Researcher: The target is methionine--tRNA ligase, with this sequence: MVTIEDFSKIELRIGKIVEVEDLEGAKKPIYAMKVDLGELGIRSIAAGIKDVYSKEQLLGKRVVVVANLDPKRIANFVSEGMVLAAEDESGISLLGPDKELMPGSRVR

The starting binder is a 115-residue nanobody: QLQLVESGGGLVQAGGSMRLSCAASRNIIGYAMGWHRQAPGKQRELVAKIVGDITYYADSVKGRFTISRDNTKNTVYLQMNSLKVEDTAVYYCAARDLMILLLYWGQGTQVTVSS

Modelled complex:
């Protein structure tokens, strides 16, 4: 069981994907994305979702980002956050706001 | 790079039991671990998944199969009881990186259930 105090330690923000490229040097199908978090700036975020999303589907998409995770190195790339996703038998889906919100909006 | 190696498959009589193991090359904390299977001429299907303390099972195996993990051994298990001929398939271990969502597969282990 987790407390509301525990949950409050996670910084969640709305991000807007503004750039999607294949991650250079990776042997696995990973995108290197730039995600606009408004006042927090643009973050470089890796996601292994090429089998589910095209670059066209991702560009401009609003997503939920965990903004205060330790960075993760993948090849020569440092991922500075995590996009939230859900998964069931039909596959994986990125989570985003129901309505169009400004990049950097807080998620509670 | 995460590598997954399945073991424990083989031939078993209907009604019998078998335990599959999946050894991971590194720490499996931070991964959603699972078992899939592919019978001849069929698409690969999810059998069971474990994420933290939460488990999920396909309806066809509920009550008969149990997924578990031992984080200290970087190993995931599938206990299969009351086996049926329909359970015959190649069983694959899978891991999804929870942060970057990348999916890793093992090479598979054959399970054959004879009547």
């Amino acid at each position: 069981m987790v407390t509301i105090e525990d949950f409050s330690k996670i910084e969640l923000r709305i991000g807007k994907i503004v750039e999607v490229e294949d991650l250079e040097g990776a042997k696995k199908p990973i995108y290197a994305m730039k995600v606009d978090l408004g006042e927090l700036g643009i973050r470089s975020i890796a996601a292994g979702i090429k089998d589910v999303y095209s670059k066209e589907q991702l560009l401009g998409k609003r997503v939920v980002v965990v903004a205060n995770l330790d960075p993760k190195r993948i090849a020569n790339f440092v991922s500075e956050g995590m996009v939230l996703a859900a998964e069931d038998e039909s596959g994986i889906s990125l989570l985003g706001p129901d309505k169009e919100l400004m990049p950097g909006s807080r998620v509670r | 790079q995460l590598q997954l190696v399945e073991s424990g498959g083989g031939l078993v009589q209907a009604g019998g039991s078998m335990r599959l193991s999946c050894a991971a090359s590194r720490n499996i904390i931070g991964y959603a671990m699972g078992w899939h299977r592919q019978a001849p001429g069929k698409q690969r299907e999810l059998v069971a998944k474990i994420v933290g303390d939460i488990t999920y099972y396909a309806d066809s195996v509920k009550g008969r199969f149990t997924i578990s993990r031992d984080n200290t051994k970087n190993t995931v298990y599938l206990q299969m009881n009351s086996l049926k001929v329909e359970d015959t398939a190649v069983y694959y271990c899978a891991a999804r990186d929870l942060m970057i969502l990348l999916l890793y597969w093992g090479q598979g282990t054959q399970v054959t259930v004879s009547s």

How does it sit on the target?

Modeller: Mostly through CDR3. Numbering each chain sequentially, without an antibody scheme, the binder's M99, I100, L101 and L102 cover a largely nonpolar patch, and I100 makes a backbone-to-backbone hydrogen bond with target G48. Binder R96 and D97 add salt bridges. All structures and effects on binding here come from computation, not experiment.

Researcher: What does M99->F + L101->F do? Binder M99 touches target K72, G81 and M82, while L101 rests on target I49, A85 and I92.

Modeller: The modelled interaction gets weaker. F99 meets target L69, K72 and S79, and F101 trades target I49 for V83. Rigid rings may fit less well, though either change could be responsible.

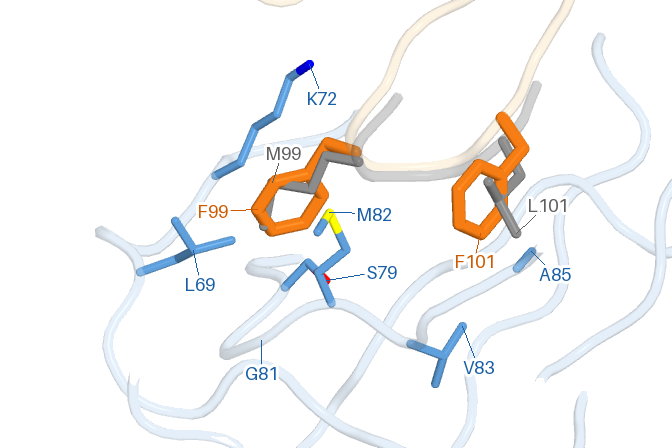
M99->F + L101->F near target K72, M82 and A85, with old side chains gray, new ones orange and target residues blue. These views use one predicted model apiece and draw its polar contacts as dashes; a bond that most other predictions lack is treated as absent in the text.

Researcher: And R96->P? The arginine forms a salt bridge with target E87 and lies against target I92.

Modeller: It is predicted to bind far worse, with no reliable placement on the target. Proline removes the charge and probably distorts the loop.

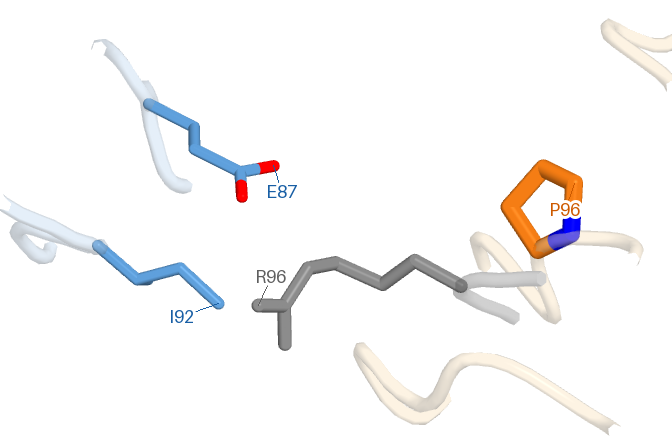
R96->P beside target E87 and I92.

Researcher: What about replacing that salt-bridging arginine in R96->F + L98->W? L98 only grazes target M82.

Modeller: Predicted binding is worse. F96 keeps target I92 but loses E87, W98 gains nothing, and binder L101 and L102 lose target I92 and P29 respectively. The missing salt bridge is a plausible cause.

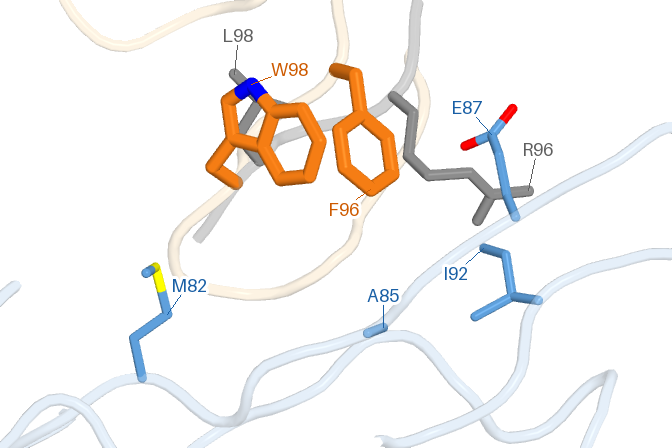
R96->F + L98->W near target M82, E87 and I92.

Researcher: Next is L98->Q + L101->A + L102->I. L98 brushes target M82, L101 covers target I49, A85 and I92, and L102 meets target K28, P29, I30 and G48.

Modeller: This weakens the modelled interaction. Q98 and I102 keep the old contacts, but A101 has no steady partner, and binder R96 loses target I92. Alanine is probably too small here.

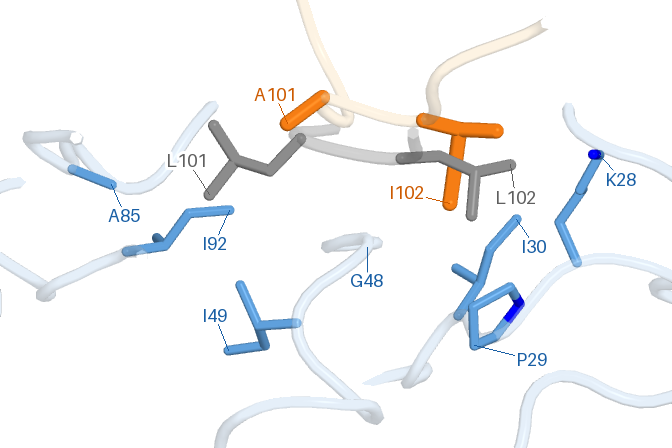
L101->A + L102->I among target K28, I30, I49 and I92.

Researcher: How does D97->Q + L101->F fare? D97 pairs with target K72, and L101 sits in the pocket of target I49, A85 and I92.

Modeller: The design is predicted to bind worse. Q97 hardly reaches target K72, F101 touches only target V83 and A85, and binder L102 loses target P29. Both the lost salt bridge and the altered packing could matter.

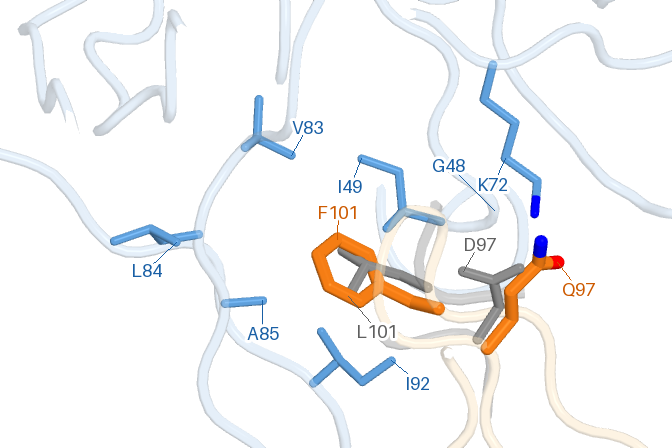
D97->Q + L101->F near target K72, V83 and A85.

Researcher: And K49->R + L101->Y + L102->R? Binder K49 skims target E87, L101 fills that pocket, and L102 lies on target K28 to I30 and G48.

Modeller: The modelled interaction is weaker. No dependable pose emerges, so contacts cannot explain why.

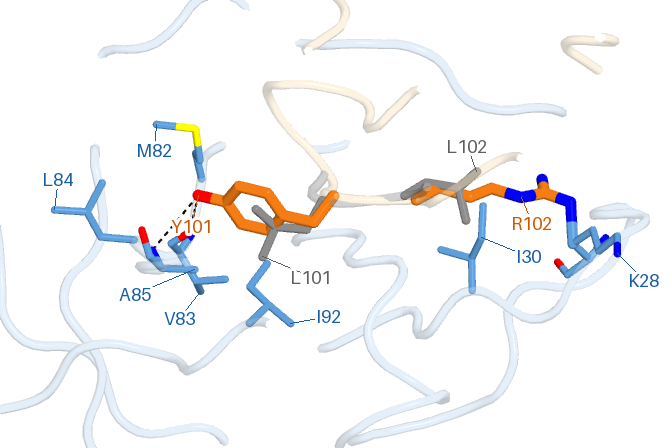
L101->Y + L102->R near target K28, I30, A85 and I92.

Researcher: What about I100->T + L101->Y? I100 touches target A46 and I74, next to L101 in its pocket.

Modeller: It is predicted to bind worse. T100 keeps target I74 and the backbone bond but loses A46, and binder L102 loses target P29. Y101 retains the pocket contacts and hydrogen-bonds to the backbone of target V83 and A85. Those bonds may not repay the lost nonpolar packing.

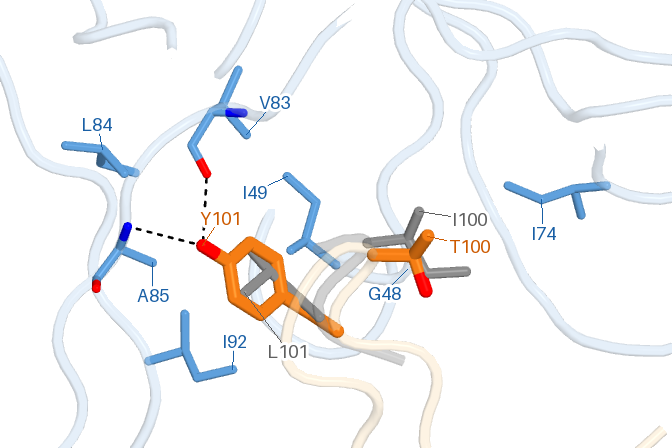
I100->T + L101->Y near target G48, I74, V83 and A85.

Researcher: Take R96->L + L101->F, replacing the partner of target E87 and the pocket leucine.

Modeller: The modelled interaction gets weaker, and the pose is uncertain. Leucine cannot form a salt bridge, which may contribute, but this step does not separate the changes.

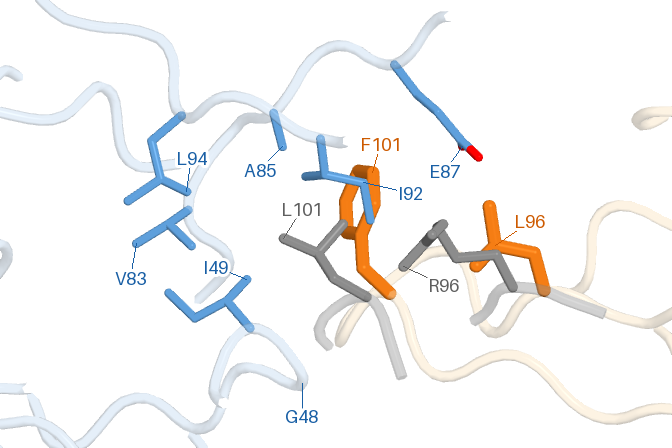
R96->L + L101->F near target I49, E87 and I92.

Researcher: What does M99->R do alone? The methionine touches target K72, G81 and M82.

Modeller: It is predicted to bind better, and replaces the start as the best design so far. R99 lies against target L69, K72 and M82 and hydrogen-bonds to the backbone of target D70. Its long chain probably preserves packing while its tip adds a polar contact.

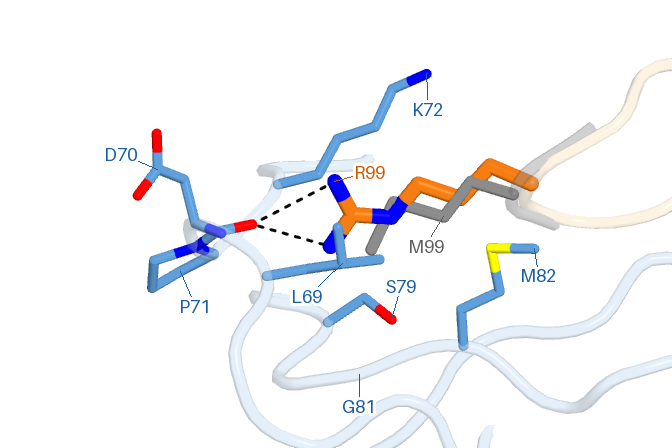
M99->R near target L69, D70, K72 and M82.

Researcher: From there, what about R96->N + R99->K + L101->S? R96 now pairs with target D51 and touches target I92, R99 reaches target D70, and L101 still occupies the pocket.

Modeller: The modelled interaction becomes far weaker, with no trustworthy pose. Giving up both a salt bridge and a pocket-filling side chain is a likely reason.

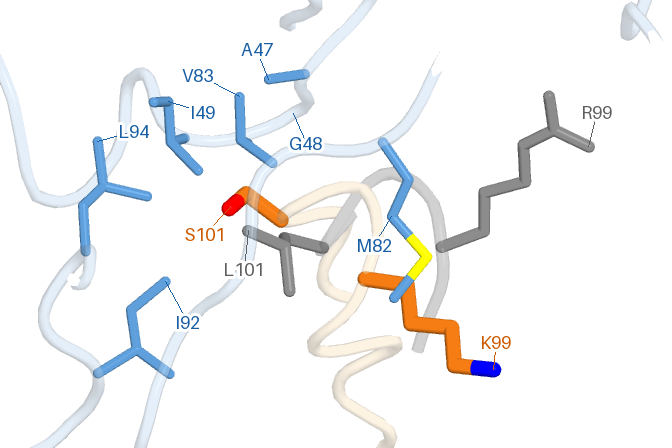
R99->K + L101->S laid onto the earlier pose, near target I49, M82 and I92.

Researcher: And A32->N + R99->K? A32, in CDR1, scarcely meets target E87, while R99 contacts target L69, D70, K72 and M82.

Modeller: The modelled interaction gets stronger, and both changes carry forward. N32 rests against target E87 and hydrogen-bonds to it. K99 keeps only target M82, and binder I100 loses target A46. That suggests N32 may supply the gain, though it is not tested alone.

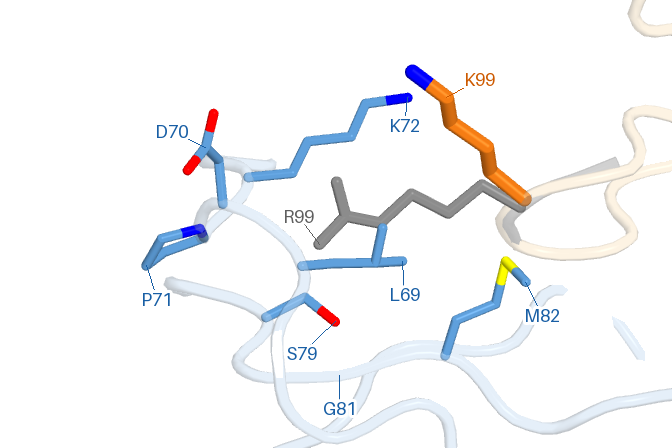
R99->K near target L69, D70, K72 and M82.

Researcher: Binder V51, in CDR2, also lies against target E87. What happens with V51->K?

Modeller: Predicted binding is far worse, and the nanobody has no convincing placement. Although lysine complements glutamate in charge, it may be too long for the space valine occupies.

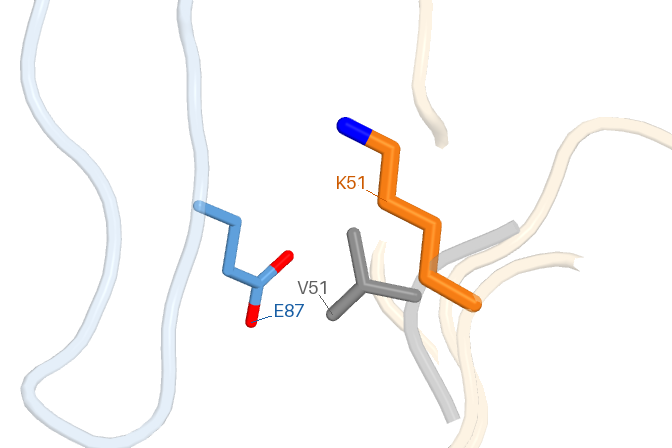
V51->K laid onto the earlier pose, beside target E87.

Researcher: Consider I100->T + L102->H. I100 contacts target G48 and I74, and L102 covers target K28 to I30 and G48.

Modeller: The pair makes the modelled interaction far weaker and leaves the pose unresolved. Both changes put polar groups where nonpolar ones sit, which probably undermines packing.

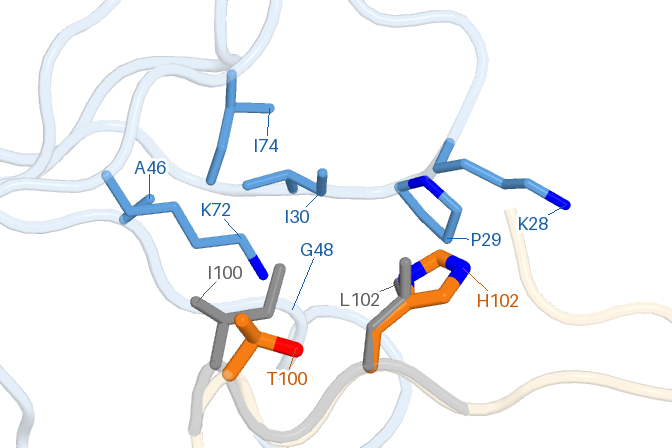
I100->T + L102->H laid onto the earlier pose, near target P29, I30, A46 and I74.

Researcher: What about Y104->Q? The tyrosine now only brushes target K28.

Modeller: Predicted binding is about the same, so Y104 stays. Glutamine also just grazes target K28, suggesting this position contributes little.

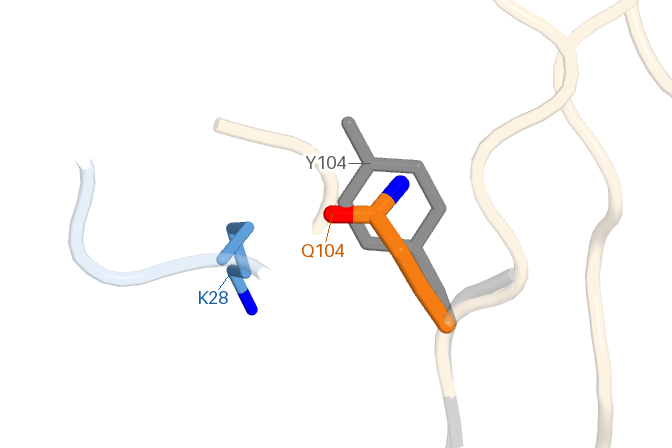
Y104->Q beside target K28.

Researcher: And N32->Y + Y56->K + K99->I? N32 bonds to target E87, Y56 lies on target D88 and E89, and K99 touches target M82.

Modeller: This design is predicted to bind far worse, without a reliable pose. Crowding by Y32 or loss of the Y56 ring could be responsible, but there are no contacts to check.

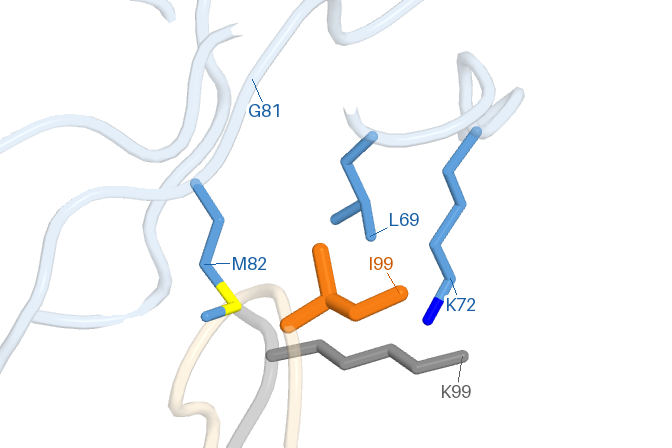
K99->I near target L69, K72, G81 and M82.

Researcher: What does V51->R + R96->I + L102->T do? Binder V51 touches target E87, R96 pairs with target D51 and meets target I92, and L102 covers target K28 to I30 and G48.

Modeller: The modelled interaction gets far weaker, and no clear pose emerges. Another long side chain at binder position 51 and the loss of the salt-bridging arginine are both plausible causes.

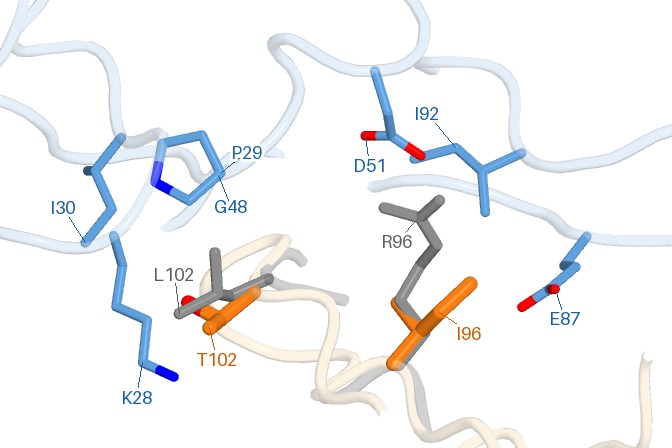
R96->I + L102->T laid onto the earlier pose, near target K28, I30, D51 and I92.

Researcher: How about N32->S + K99->I + L101->H? The old residues contact target E87, target M82, and the pocket of target I49, A85 and I92, respectively.

Modeller: The modelled interaction gets stronger, and all three changes are kept. S32 preserves the hydrogen bond to target E87, I99 touches target M82, and binder I100 regains target A46. H101 retains the pocket contacts and hydrogen-bonds to the backbone of target V83. Histidine may combine a suitable size with a useful polar group, though no change can take sole credit.

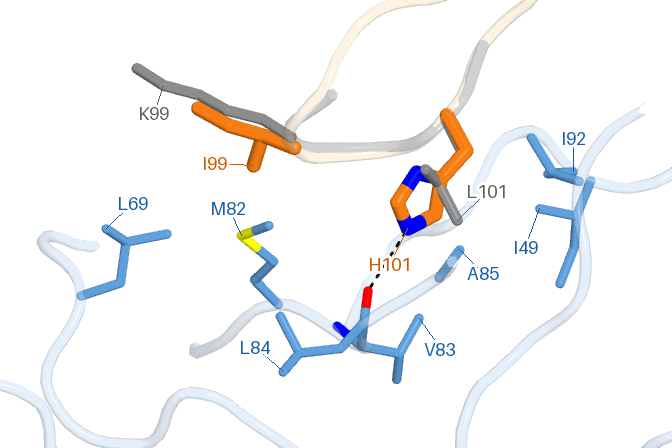
K99->I + L101->H near target I49, M82, V83, A85 and I92.

Researcher: Which design is best overall?

Modeller: That last one, which differs from the start by A32->S + M99->I + L101->H. It is predicted to bind far better than the start, with a confidently modelled interface: QLQLVESGGGLVQAGGSMRLSCAASRNIIGYSMGWHRQAPGKQRELVAKIVGDITYYADSVKGRFTISRDNTKNTVYLQMNSLKVEDTAVYYCAARDLIIHLLYWGQGTQVTVSS

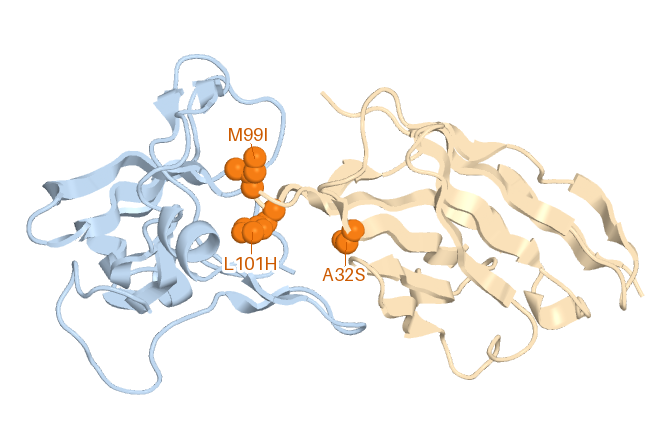
The whole final complex, with the target pale blue, the binder pale orange, and the side chains of binder S32, I99 and H101 as orange spheres.

Researcher: So what does this target want from a binder?

Modeller: The predictions favor a CDR3 with nonpolar I100 against target A46 and I74, its backbone bonded to target G48, and nonpolar L102 over target K28 to I30. Between them, position 101 suits a medium-sized side chain, leucine or histidine, in the pocket of target I49, A85 and I92. Arginine at 96 supplies a salt bridge, and every design replacing it is predicted to bind worse. Position 99 is more tolerant, with arginine, lysine and isoleucine each touching target M82 in improved designs.

Around the acidic target stretch E87 to E89, the predictions favor a small hydrogen-bonding residue at binder position 32, alongside charged K49, compact V51 and aromatic Y56. They argue against long basic side chains at binder position 51. On the less certain evidence of combined changes, they also disfavor polar residues at 100 and 102, and either tiny side chains or the larger rings of phenylalanine and tyrosine at 101.